Student: Before any substitution is discussed, what are we looking at? The target is a putative thioredoxin from Mycoplasmatota, and the binder is a 94-residue helical minibinder.
Target sequence: MKKLKWIDAQKEIETGVVYLEFSVDWCGDCKMQKFVNDQITEHYADNEKIKLIQVDAEEAELFRKKGTRFEVLFVPTHIVMKDGEILFKRFDYTPKEILVEQIDKALAL
Starting binder: VLKKLKEQILRAYDFLTNAKLMVYENEEEFEKMAKEDEYAKRLLKIYNKREGFDFFGFVRLFKRIYPKLKRRFRKYFEENPELLKMFDEFLKLF

Predicted structure:
């Protein structure tokens, strides 16, 4: 899973299948989610069709911006996209099984 | 046993996310409540804290004011009946 500055992530999220996670450094749940993120990275290690991206929501100036494209109200925020279209979004801790299901659905489109 | 623990953790986060969403979507009314209710005031303090989210403190305070929330936010729960069921079921555990 690749941590990008928002300006670089913006170039990547418009094409292909993307898993995009917004987080912040002060997030108390990040340790538990980090284990899941490591498992997802390993699960897709040989898959070149999926991009796994993490962005700091405060650096991006997207944290708690109601009515915006990603509406990152709480962290972590999990987003699955295909060709710039948001297909799945969930707030807070999310287990691997949910994320893999949604990524695989996007890959099958 | 491990599956059951994972399910309990997921239920806790489902409750937490939806309770925080309720506060977020009704912030003005919660702020009015906080002027009159010390438990609501303490709940908002935890909700607004940037570092170190006090999960058990949030749940305890939410449970304490929950009967008032059901009355004051009747329409919100009428529009979201699944939330009422989830909150009723989860808060029984505490």
């Amino acid at each position: 899973m690749k941590k990008l500055k928002w300006i670089d992530a913006q170039k990547e999220i418009e094409t292909g299948v993307v898993y995009l996670e917004f987080s912040v450094d002060w997030c108390g749940d990040c340790k538990m989610q980090k284990f899941v993120n490591d498992q997802i990275t390993e699960h897709y290690a040989d898959n070149e069709k999926i991009k796994l991206i993490q962005v700091d929501a405060e650096e991006a100036e997207l944290f708690r911006k109601k009515g915006t494209r990603f509406e990152v109200l709480f962290v972590p925020t999990h987003i699955v996209m295909k060709d710039g279209e948001i297909l799945f979004k969930r707030f807070d801790y999310t287990p691997k099984e949910i994320l893999v299901e949604q990524i695989d659905k996007a890959l099958a489109l | 046993v491990l599956k059951k623990l994972k399910e309990q953790i997921l239920r806790a986060y489902d409750f937490l996310t939806n309770a925080k969403l309720m506060v977020y979507e009704n912030e003005e009314e919660f702020e009015k409540m906080a002027k009159e209710d010390e438990y609501a005031k303490r709940l908002l303090k935890i909700y607004n804290k940037r570092e170190g989210f006090d999960f058990f403190g949030f749940v305890r305070l939410f449970k304490r004011i929950y009967p008032k929330l059901k009355r004051r936010f009747r329409k919100y729960f009428e529009e979201n009946p699944e939330l009422l069921k989830m909150f009723d079921e989860f808060l029984k555990l505490f």

Tutor: Thioredoxins are small redox proteins with a Cys-X-X-Cys active site, and the binder sits beside that motif. Its first helix does most of the work. Binder Lys6 pairs with target Glu97, Leu10 packs against Pro95 and Ile98, and Tyr13 reaches Asp29 and Tyr93. Further along, Asp14 pairs with Arg90, Thr17 meets Phe91 and Asp92, Lys20 pairs with Asp92 and covers Phe74, Leu21 also covers Phe74, and Tyr24 lies on Lys66 and Leu73. A separate loop brings Arg50 to target Trp26 and Glu58, with Glu51 also against Trp26. All of this, structures and binding outcomes alike, is computed from models of the two proteins together; nothing here has been measured. This starting design is the first baseline.

Student: The first trial is L16F+E51K+M86E. Glu51 packs on target Trp26, while Leu16 and Met86 have no steady contact with the target. What happens?

Tutor: Predicted affinity is about level with the baseline, so the baseline stays. Phe16 only grazes Asp29 and Asp92, Lys51 keeps a light touch on Trp26, and Glu86 still faces no target residue. Probably little changes because none of the three positions carries a strong contact.

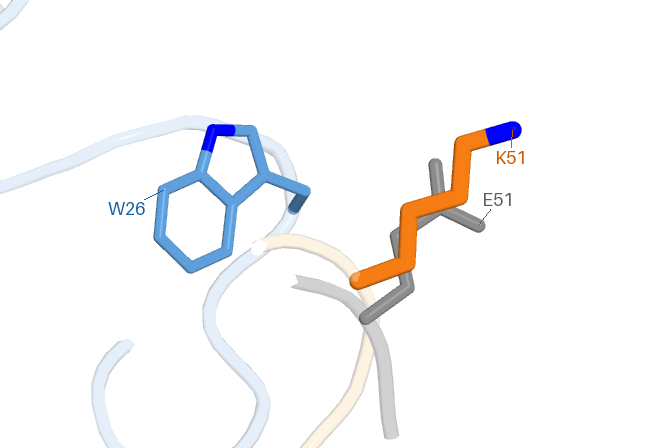
Close-up of E51K beside target Trp26, with the old side chain gray, the new one orange and the target blue. Throughout, dashed lines are the polar contacts of just the one model drawn; the text follows the consensus of the predictions, so the two can differ.

Student: Next comes K20L+Y47W+N48W. Lys20 pairs with target Asp92 and packs on Phe74; Tyr47 lightly touches Arg64 and Phe74, and Asn48 lightly touches Arg64. Do larger, greasier side chains help?

Tutor: The trio scores far below the baseline, which is kept. The model no longer settles on a reliable placement, so no new contacts can be read. One likely factor is that leucine has no charge to pair with Asp92, but the two tryptophans arrive at the same time and could share the blame.

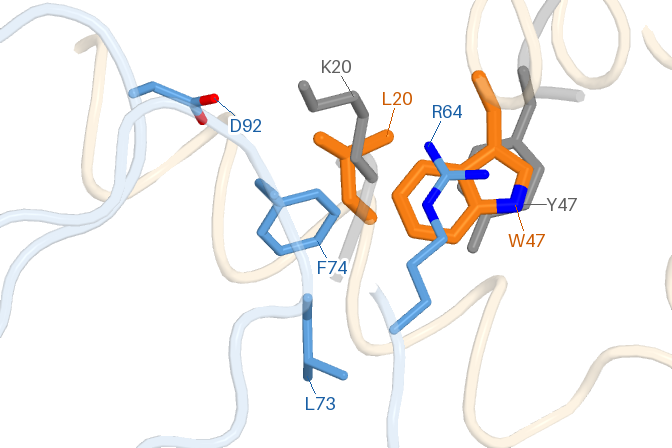
Close-up of K20L and Y47W near target Arg64, Leu73, Phe74 and Asp92.

Student: And L10F+K20Y+L21D? Here Leu10 packs on target Pro95 and Ile98, Lys20 holds Asp92 and Phe74, and Leu21 packs on Phe74.

Tutor: This variant is expected to be a much weaker binder, and the baseline does not move. Again the predicted placement is too uncertain to give contacts. Asp21 would put a charge where an oily side chain met Phe74, and Tyr20 cannot form the salt bridge to Asp92. Either may matter; the trial cannot separate them from L10F.

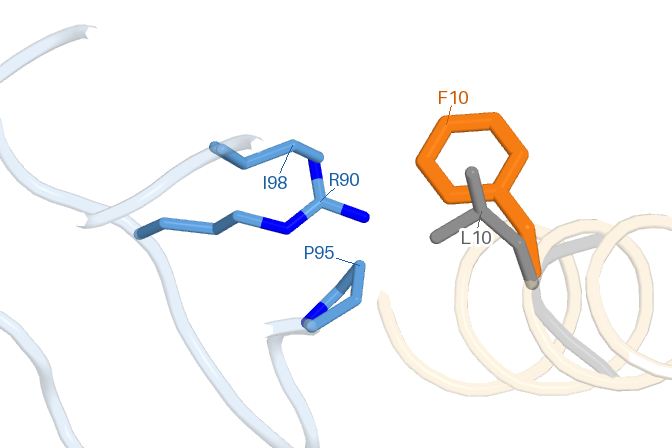
Close-up of L10F laid onto the earlier design's pose, near target Arg90, Pro95 and Ile98.

Student: Now V23I+Y24V+F55H. Tyr24 packs on target Lys66 and Leu73, whereas Val23 and Phe55 have no steady target contact.

Tutor: The model favors this one: it scores above the baseline and becomes the new baseline. Val24 now packs on Phe74, His55 gains a hydrogen bond to Asp29, and Ile23 remains without a target contact. The polar link from His55 to an acidic residue is a plausible contributor, though the three substitutions are not tested apart.

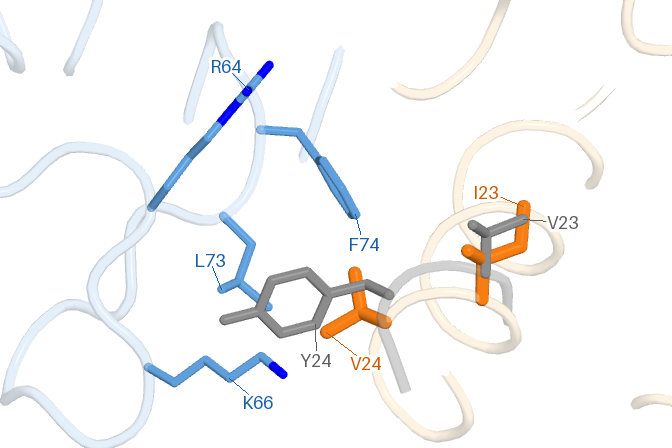
Close-up of V23I and Y24V near target Arg64, Lys66, Leu73 and Phe74.

Student: Trial five is D14N+V24Y+E51K+K75R, so tyrosine returns at position 24. Asp14 pairs with target Arg90, Val24 packs on Phe74, Glu51 packs on Trp26, and Lys75 is away from the target.

Tutor: Predicted affinity is essentially unchanged, and the baseline is retained. Asn14 keeps a hydrogen bond to Arg90 in place of the salt bridge. Tyr24 returns to Lys66 and Leu73 and adds a hydrogen bond to Glu71, Lys51 still packs on Trp26, and Arg75 touches nothing on the target. Elsewhere, Ile9 reaches Tyr93 and the backbone of Tyr47 bonds to Arg64. Gains and losses may simply offset each other.

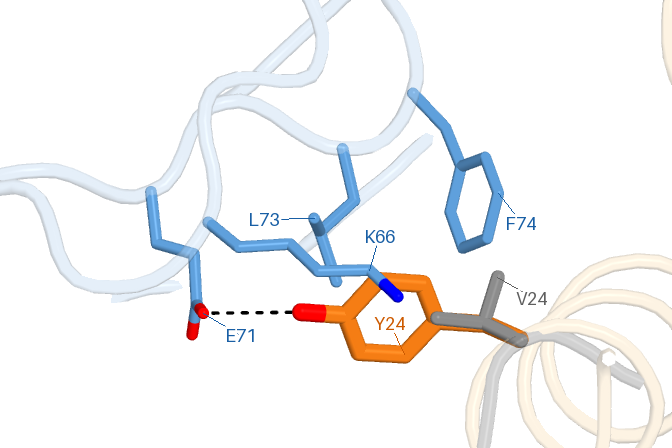
Close-up of V24Y near target Lys66, Glu71, Leu73 and Phe74.

Student: What about K6W+I9F+Y13L+M22L? Lys6 pairs with target Glu97, and Tyr13 packs on Asp29 and Tyr93 with a hydrogen bond to Asp29. Ile9 and Met22 make no steady contact.

Tutor: It is expected to be a stronger binder than the baseline, and it takes over that role. Trp6 packs on Pro95 and Glu97, Phe9 on Tyr93, and Leu13 on Tyr93 and Pro95. Leu22 stays off the target, while Tyr47 now packs on Phe74. The likely reason is a broader nonpolar surface against Tyr93 and Pro95, gained even though a salt bridge and a hydrogen bond are given up. Credit belongs to the set, not to one member.

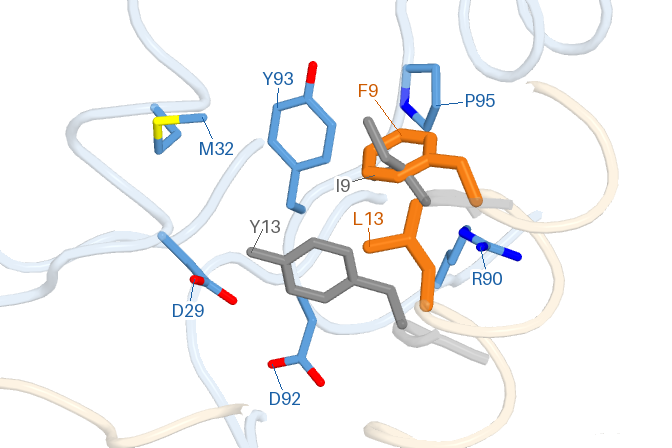
Close-up of I9F and Y13L near target Asp29, Met32, Arg90, Asp92, Tyr93 and Pro95.

Student: Then V1Q+Y47V+E51A. Tyr47 packs on target Phe74, Glu51 packs on Trp26, and Val1 has no steady contact. Two of these shrink the side chain at the interface.

Tutor: Even so, predicted affinity is higher, and this design becomes the baseline. Val47 bonds to Arg64 through its backbone, Asn48 gains a hydrogen bond to Arg64, and Val24 adds Leu73 to its packing. Ala51 only brushes Trp26, and Gln1 makes no target contact. The new polar links to Arg64 may outweigh the packing lost, but that is an inference about the combination.

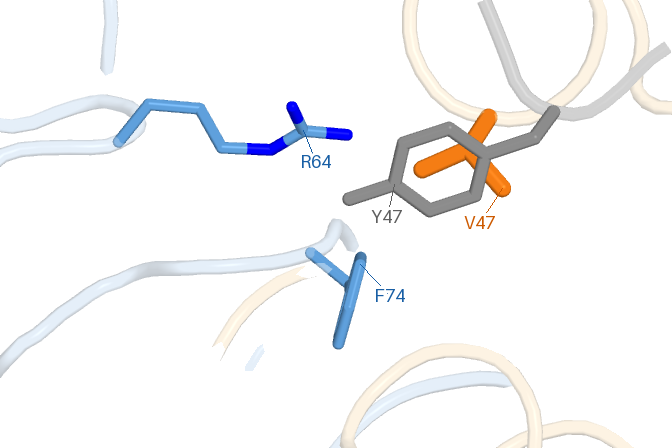
Close-up of Y47V near target Arg64 and Phe74.

Student: Trial eight, W6E+L13Q+V47Y, works on the same positions. Trp6 packs on target Pro95, Leu13 on Tyr93 and Pro95, and the Val47 backbone bonds to Arg64.

Tutor: It scores far below the baseline, which stands. Glu6 makes no steady contact, and Gln13 barely reaches Asp29 and Tyr93. Tyr47 packs on Phe74 again, but the Asn48 bond to Arg64 disappears. Polar side chains at 6 and 13 probably suit the nonpolar contact with Pro95 poorly.

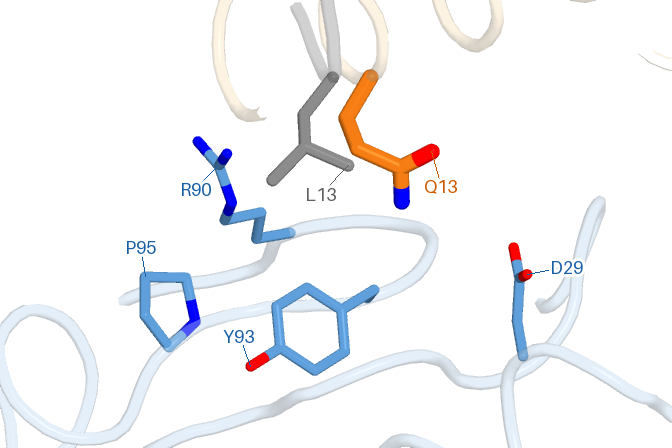
Close-up of L13Q near target Asp29, Arg90, Tyr93 and Pro95.

Student: Consider L43F+A51R+L69V. Only Ala51 is near the target, lightly touching Trp26; Leu43 and Leu69 make no steady contact.

Tutor: Despite that, the variant is expected to be a far weaker binder, so the baseline remains. Arg51 touches Trp26 as lightly as alanine did, and Phe43 and Val69 stay off the target. The one listed loss is the Asn48 hydrogen bond to Arg64. These contacts do not really explain so large a drop.

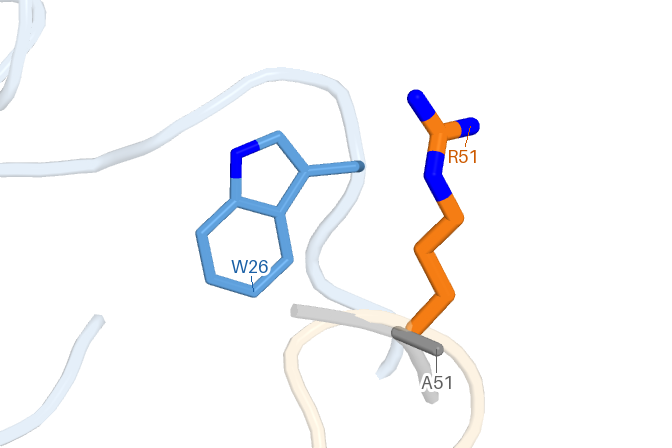
Close-up of A51R beside target Trp26.

Student: W6R+T17K+R50I is next. Trp6 packs on target Pro95, Thr17 packs on Phe91 and bonds to Asp92, and Arg50 packs on Trp26 while pairing with Glu58. Could Arg6 recover the old partner, Glu97?

Tutor: It does form that salt bridge, yet predicted affinity is far lower and the baseline is unchanged. Lys17 keeps Phe91 but loses the bond to Asp92. Ile50 packs on Trp26 and Phe63 but cannot pair with Glu58. Lys20 adds contacts with Phe91 and Asp92, Val47 packs on Phe74, and Leu21 loses Phe74. Losing polar partners at 17 and 50 may cost more than the new charge pair returns.

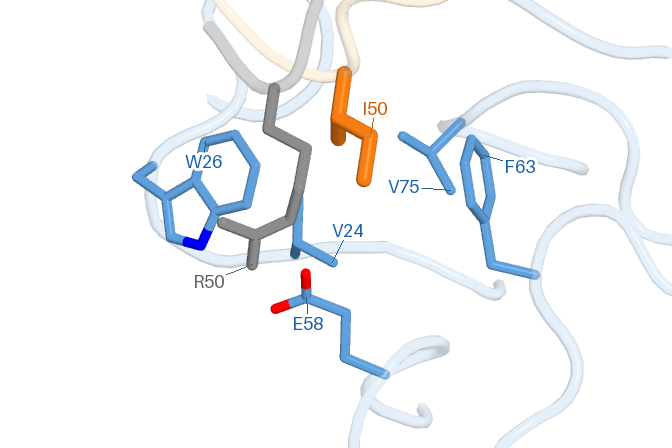
Close-up of R50I near target Val24, Trp26, Glu58, Phe63 and Val75.

Student: How about L21I+V24G+A51Q? Leu21 packs on target Phe74 and Phe91. Val24 packs on Leu73 and Phe74, and its backbone bonds to Lys66. Ala51 grazes Trp26.

Tutor: The prediction is a much weaker binder, leaving the baseline in place. No dependable arrangement emerges, so the new contacts are unknown. Glycine has no side chain to cover Leu73 and Phe74, which is one plausible cause, but L21I and A51Q are not excluded.

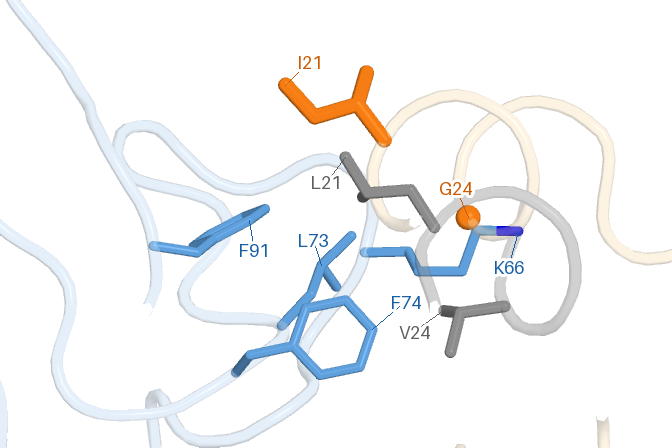
Close-up of L21I and V24G near target Lys66, Leu73, Phe74 and Phe91.

Student: F9L+L13F+H55Q keeps positions 9 and 13 nonpolar. Phe9 packs on target Tyr93, Leu13 on Tyr93 and Pro95, and His55 bonds to Asp29.

Tutor: It still scores far below the baseline, which holds. Leu9 loses its steady contact, Phe13 keeps Tyr93 but not Pro95, and Gln55 no longer bonds to Asp29. Being nonpolar is apparently not enough; size and shape probably have to match too, although the lost His55 bond may contribute.

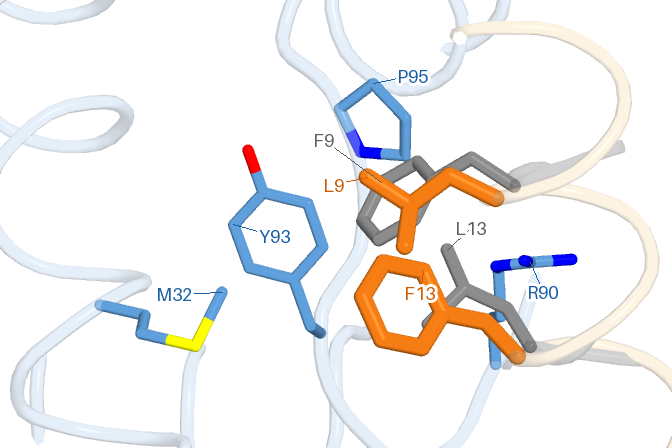
Close-up of F9L and L13F near target Met32, Arg90, Tyr93 and Pro95.

Student: V24G appears again, now in V24G+K49R+G52R. Val24 has the contacts already described, Lys49 lightly touches target Trp26, and Gly52 lightly touches Trp26 and Gly28.

Tutor: Predicted affinity falls far below the baseline, so nothing is carried forward. The complex is again not placed with confidence. Missing side-chain cover over Leu73 and Phe74 remains a reasonable suspicion, since glycine is the substitution shared with the earlier trial. Two added arginines near Trp26 keep that from being proof.

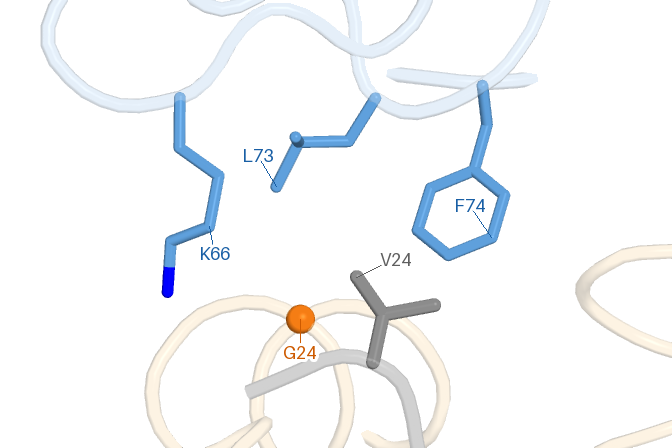
Close-up of V24G near target Lys66, Leu73 and Phe74.

Student: What does W6I+L21Y+R50S do? Trp6 packs on target Pro95, Leu21 on Phe74 and Phe91, and Arg50 on Trp26 with a salt bridge to Glu58.

Tutor: It is expected to be a far weaker binder, and the baseline persists. Ile6 has no steady contact, Tyr21 packs on Leu73 and Phe91 instead of Phe74, and Ser50 keeps only Trp26. Uncharged serine cannot replace the pairing with Glu58, a likely part of the loss.

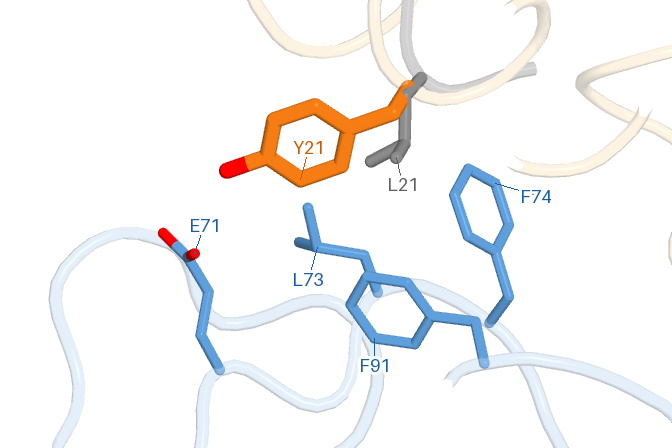
Close-up of L21Y near target Glu71, Leu73, Phe74 and Phe91.

Student: T17S+K20D+R50H looks modest at position 17. Thr17 packs on target Phe91 and bonds to Asp92, Lys20 pairs with Asp92 and packs on Phe74, and Arg50 serves Trp26 and Glu58.

Tutor: The whole set scores far below the baseline, which is retained, and its placement is unreliable. Asp20 would bring a negative charge toward negatively charged Asp92, so repulsion is a likely contributor. The effect of T17S alone stays unknown.

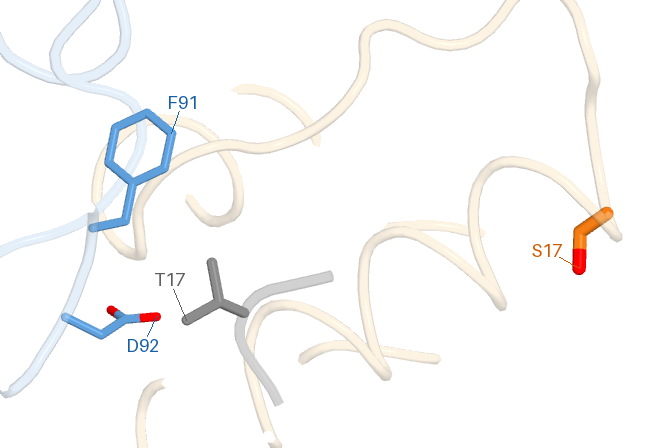
Close-up of T17S laid onto the earlier design's pose, near target Phe91 and Asp92.

Student: L21E+V24Y+L44F brings Tyr24 back. Leu21 packs on target Phe74 and Phe91, Val24 covers Leu73 and Phe74 with its backbone bonded to Lys66, and Leu44 is away from the target.

Tutor: Predicted affinity is far lower, and the baseline stays put. No trustworthy contacts come out of the model. Glu21 places a charge against two aromatic residues, a plausible problem; Tyr24 was tolerated in an earlier background, but here it is not isolated.

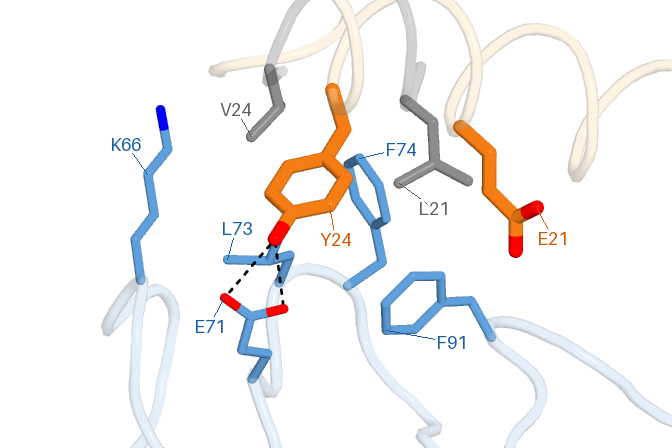
Close-up of L21E and V24Y near target Lys66, Glu71, Leu73, Phe74 and Phe91.

Student: And L13I+L21R+N48L+R50Y? Leu13 packs on target Tyr93 and Pro95, Leu21 on Phe74 and Phe91, Asn48 bonds to Arg64, and Arg50 meets Trp26 and Glu58.

Tutor: This too is predicted to bind much more weakly than the baseline, which is kept. The model finds no settled placement. Leu48 gives up the side-chain polarity that suited Arg64, and Tyr50 lacks the charge that paired with Glu58; either loss could contribute.

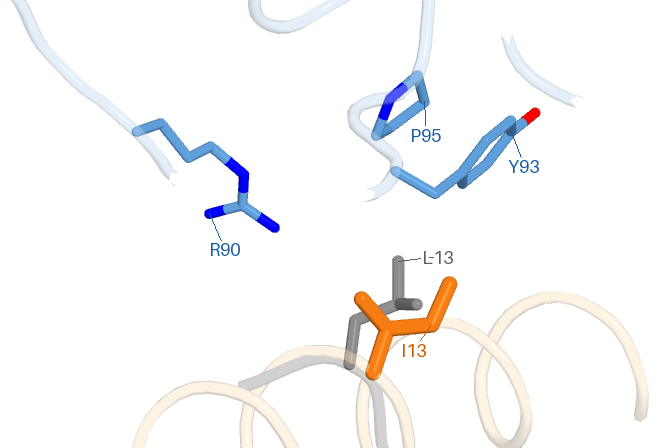
Close-up of L13I near target Arg90, Tyr93 and Pro95.

Student: Which design finishes as the overall best?

Tutor: The one from V1Q+Y47V+E51A, built on the two earlier improvements. It is predicted to be a far stronger binder than the starting design.
Final binder: QLKKLWEQFLRALDFLTNAKLLIVENEEEFEKMAKEDEYAKRLLKIVNKRAGFDHFGFVRLFKRIYPKLKRRFRKYFEENPELLKMFDEFLKLF

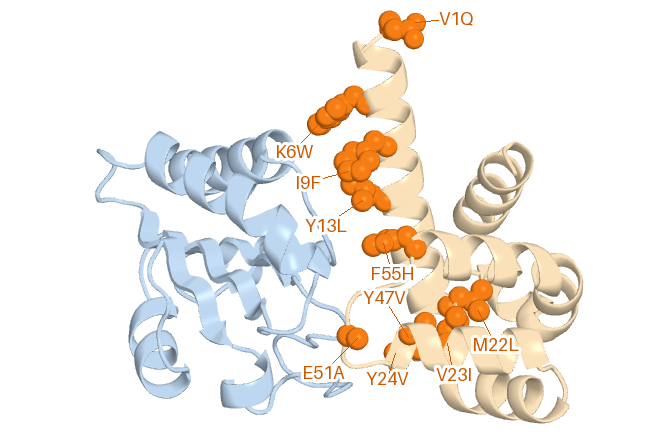
The whole final complex, with the target pale blue, the binder pale orange and the side chains that differ from the start as orange spheres.

Student: So what does this target want from a binder?

Tutor: The predictions favor a nonpolar first-helix face: Trp6, Phe9, Leu10 and Leu13 against target Tyr93 and Pro95, then Leu21 and Val24 over Leu73, Phe74 and Phe91. Position 24 accepts valine or tyrosine in some backgrounds, but both glycine sets fare badly. Every replacement tried at Leu21 sits in a losing set, whether charged or not.

Around that face, matched polar contacts are favored: Asp14 with Arg90, Thr17 and Lys20 with Asp92, Asn48 with Arg64, Arg50 with Glu58, and His55 with Asp29. Asn14 appears tolerable. Position 51 looks flexible among glutamate, lysine and alanine, though sets with arginine or glutamine there do poorly.

The advice is to avoid polar side chains at 6 and 13, acidic ones at 20 and 21, and loss of the positive charge at 50. Because substitutions came in groups, these are patterns in predictions, not proven effects of single residues.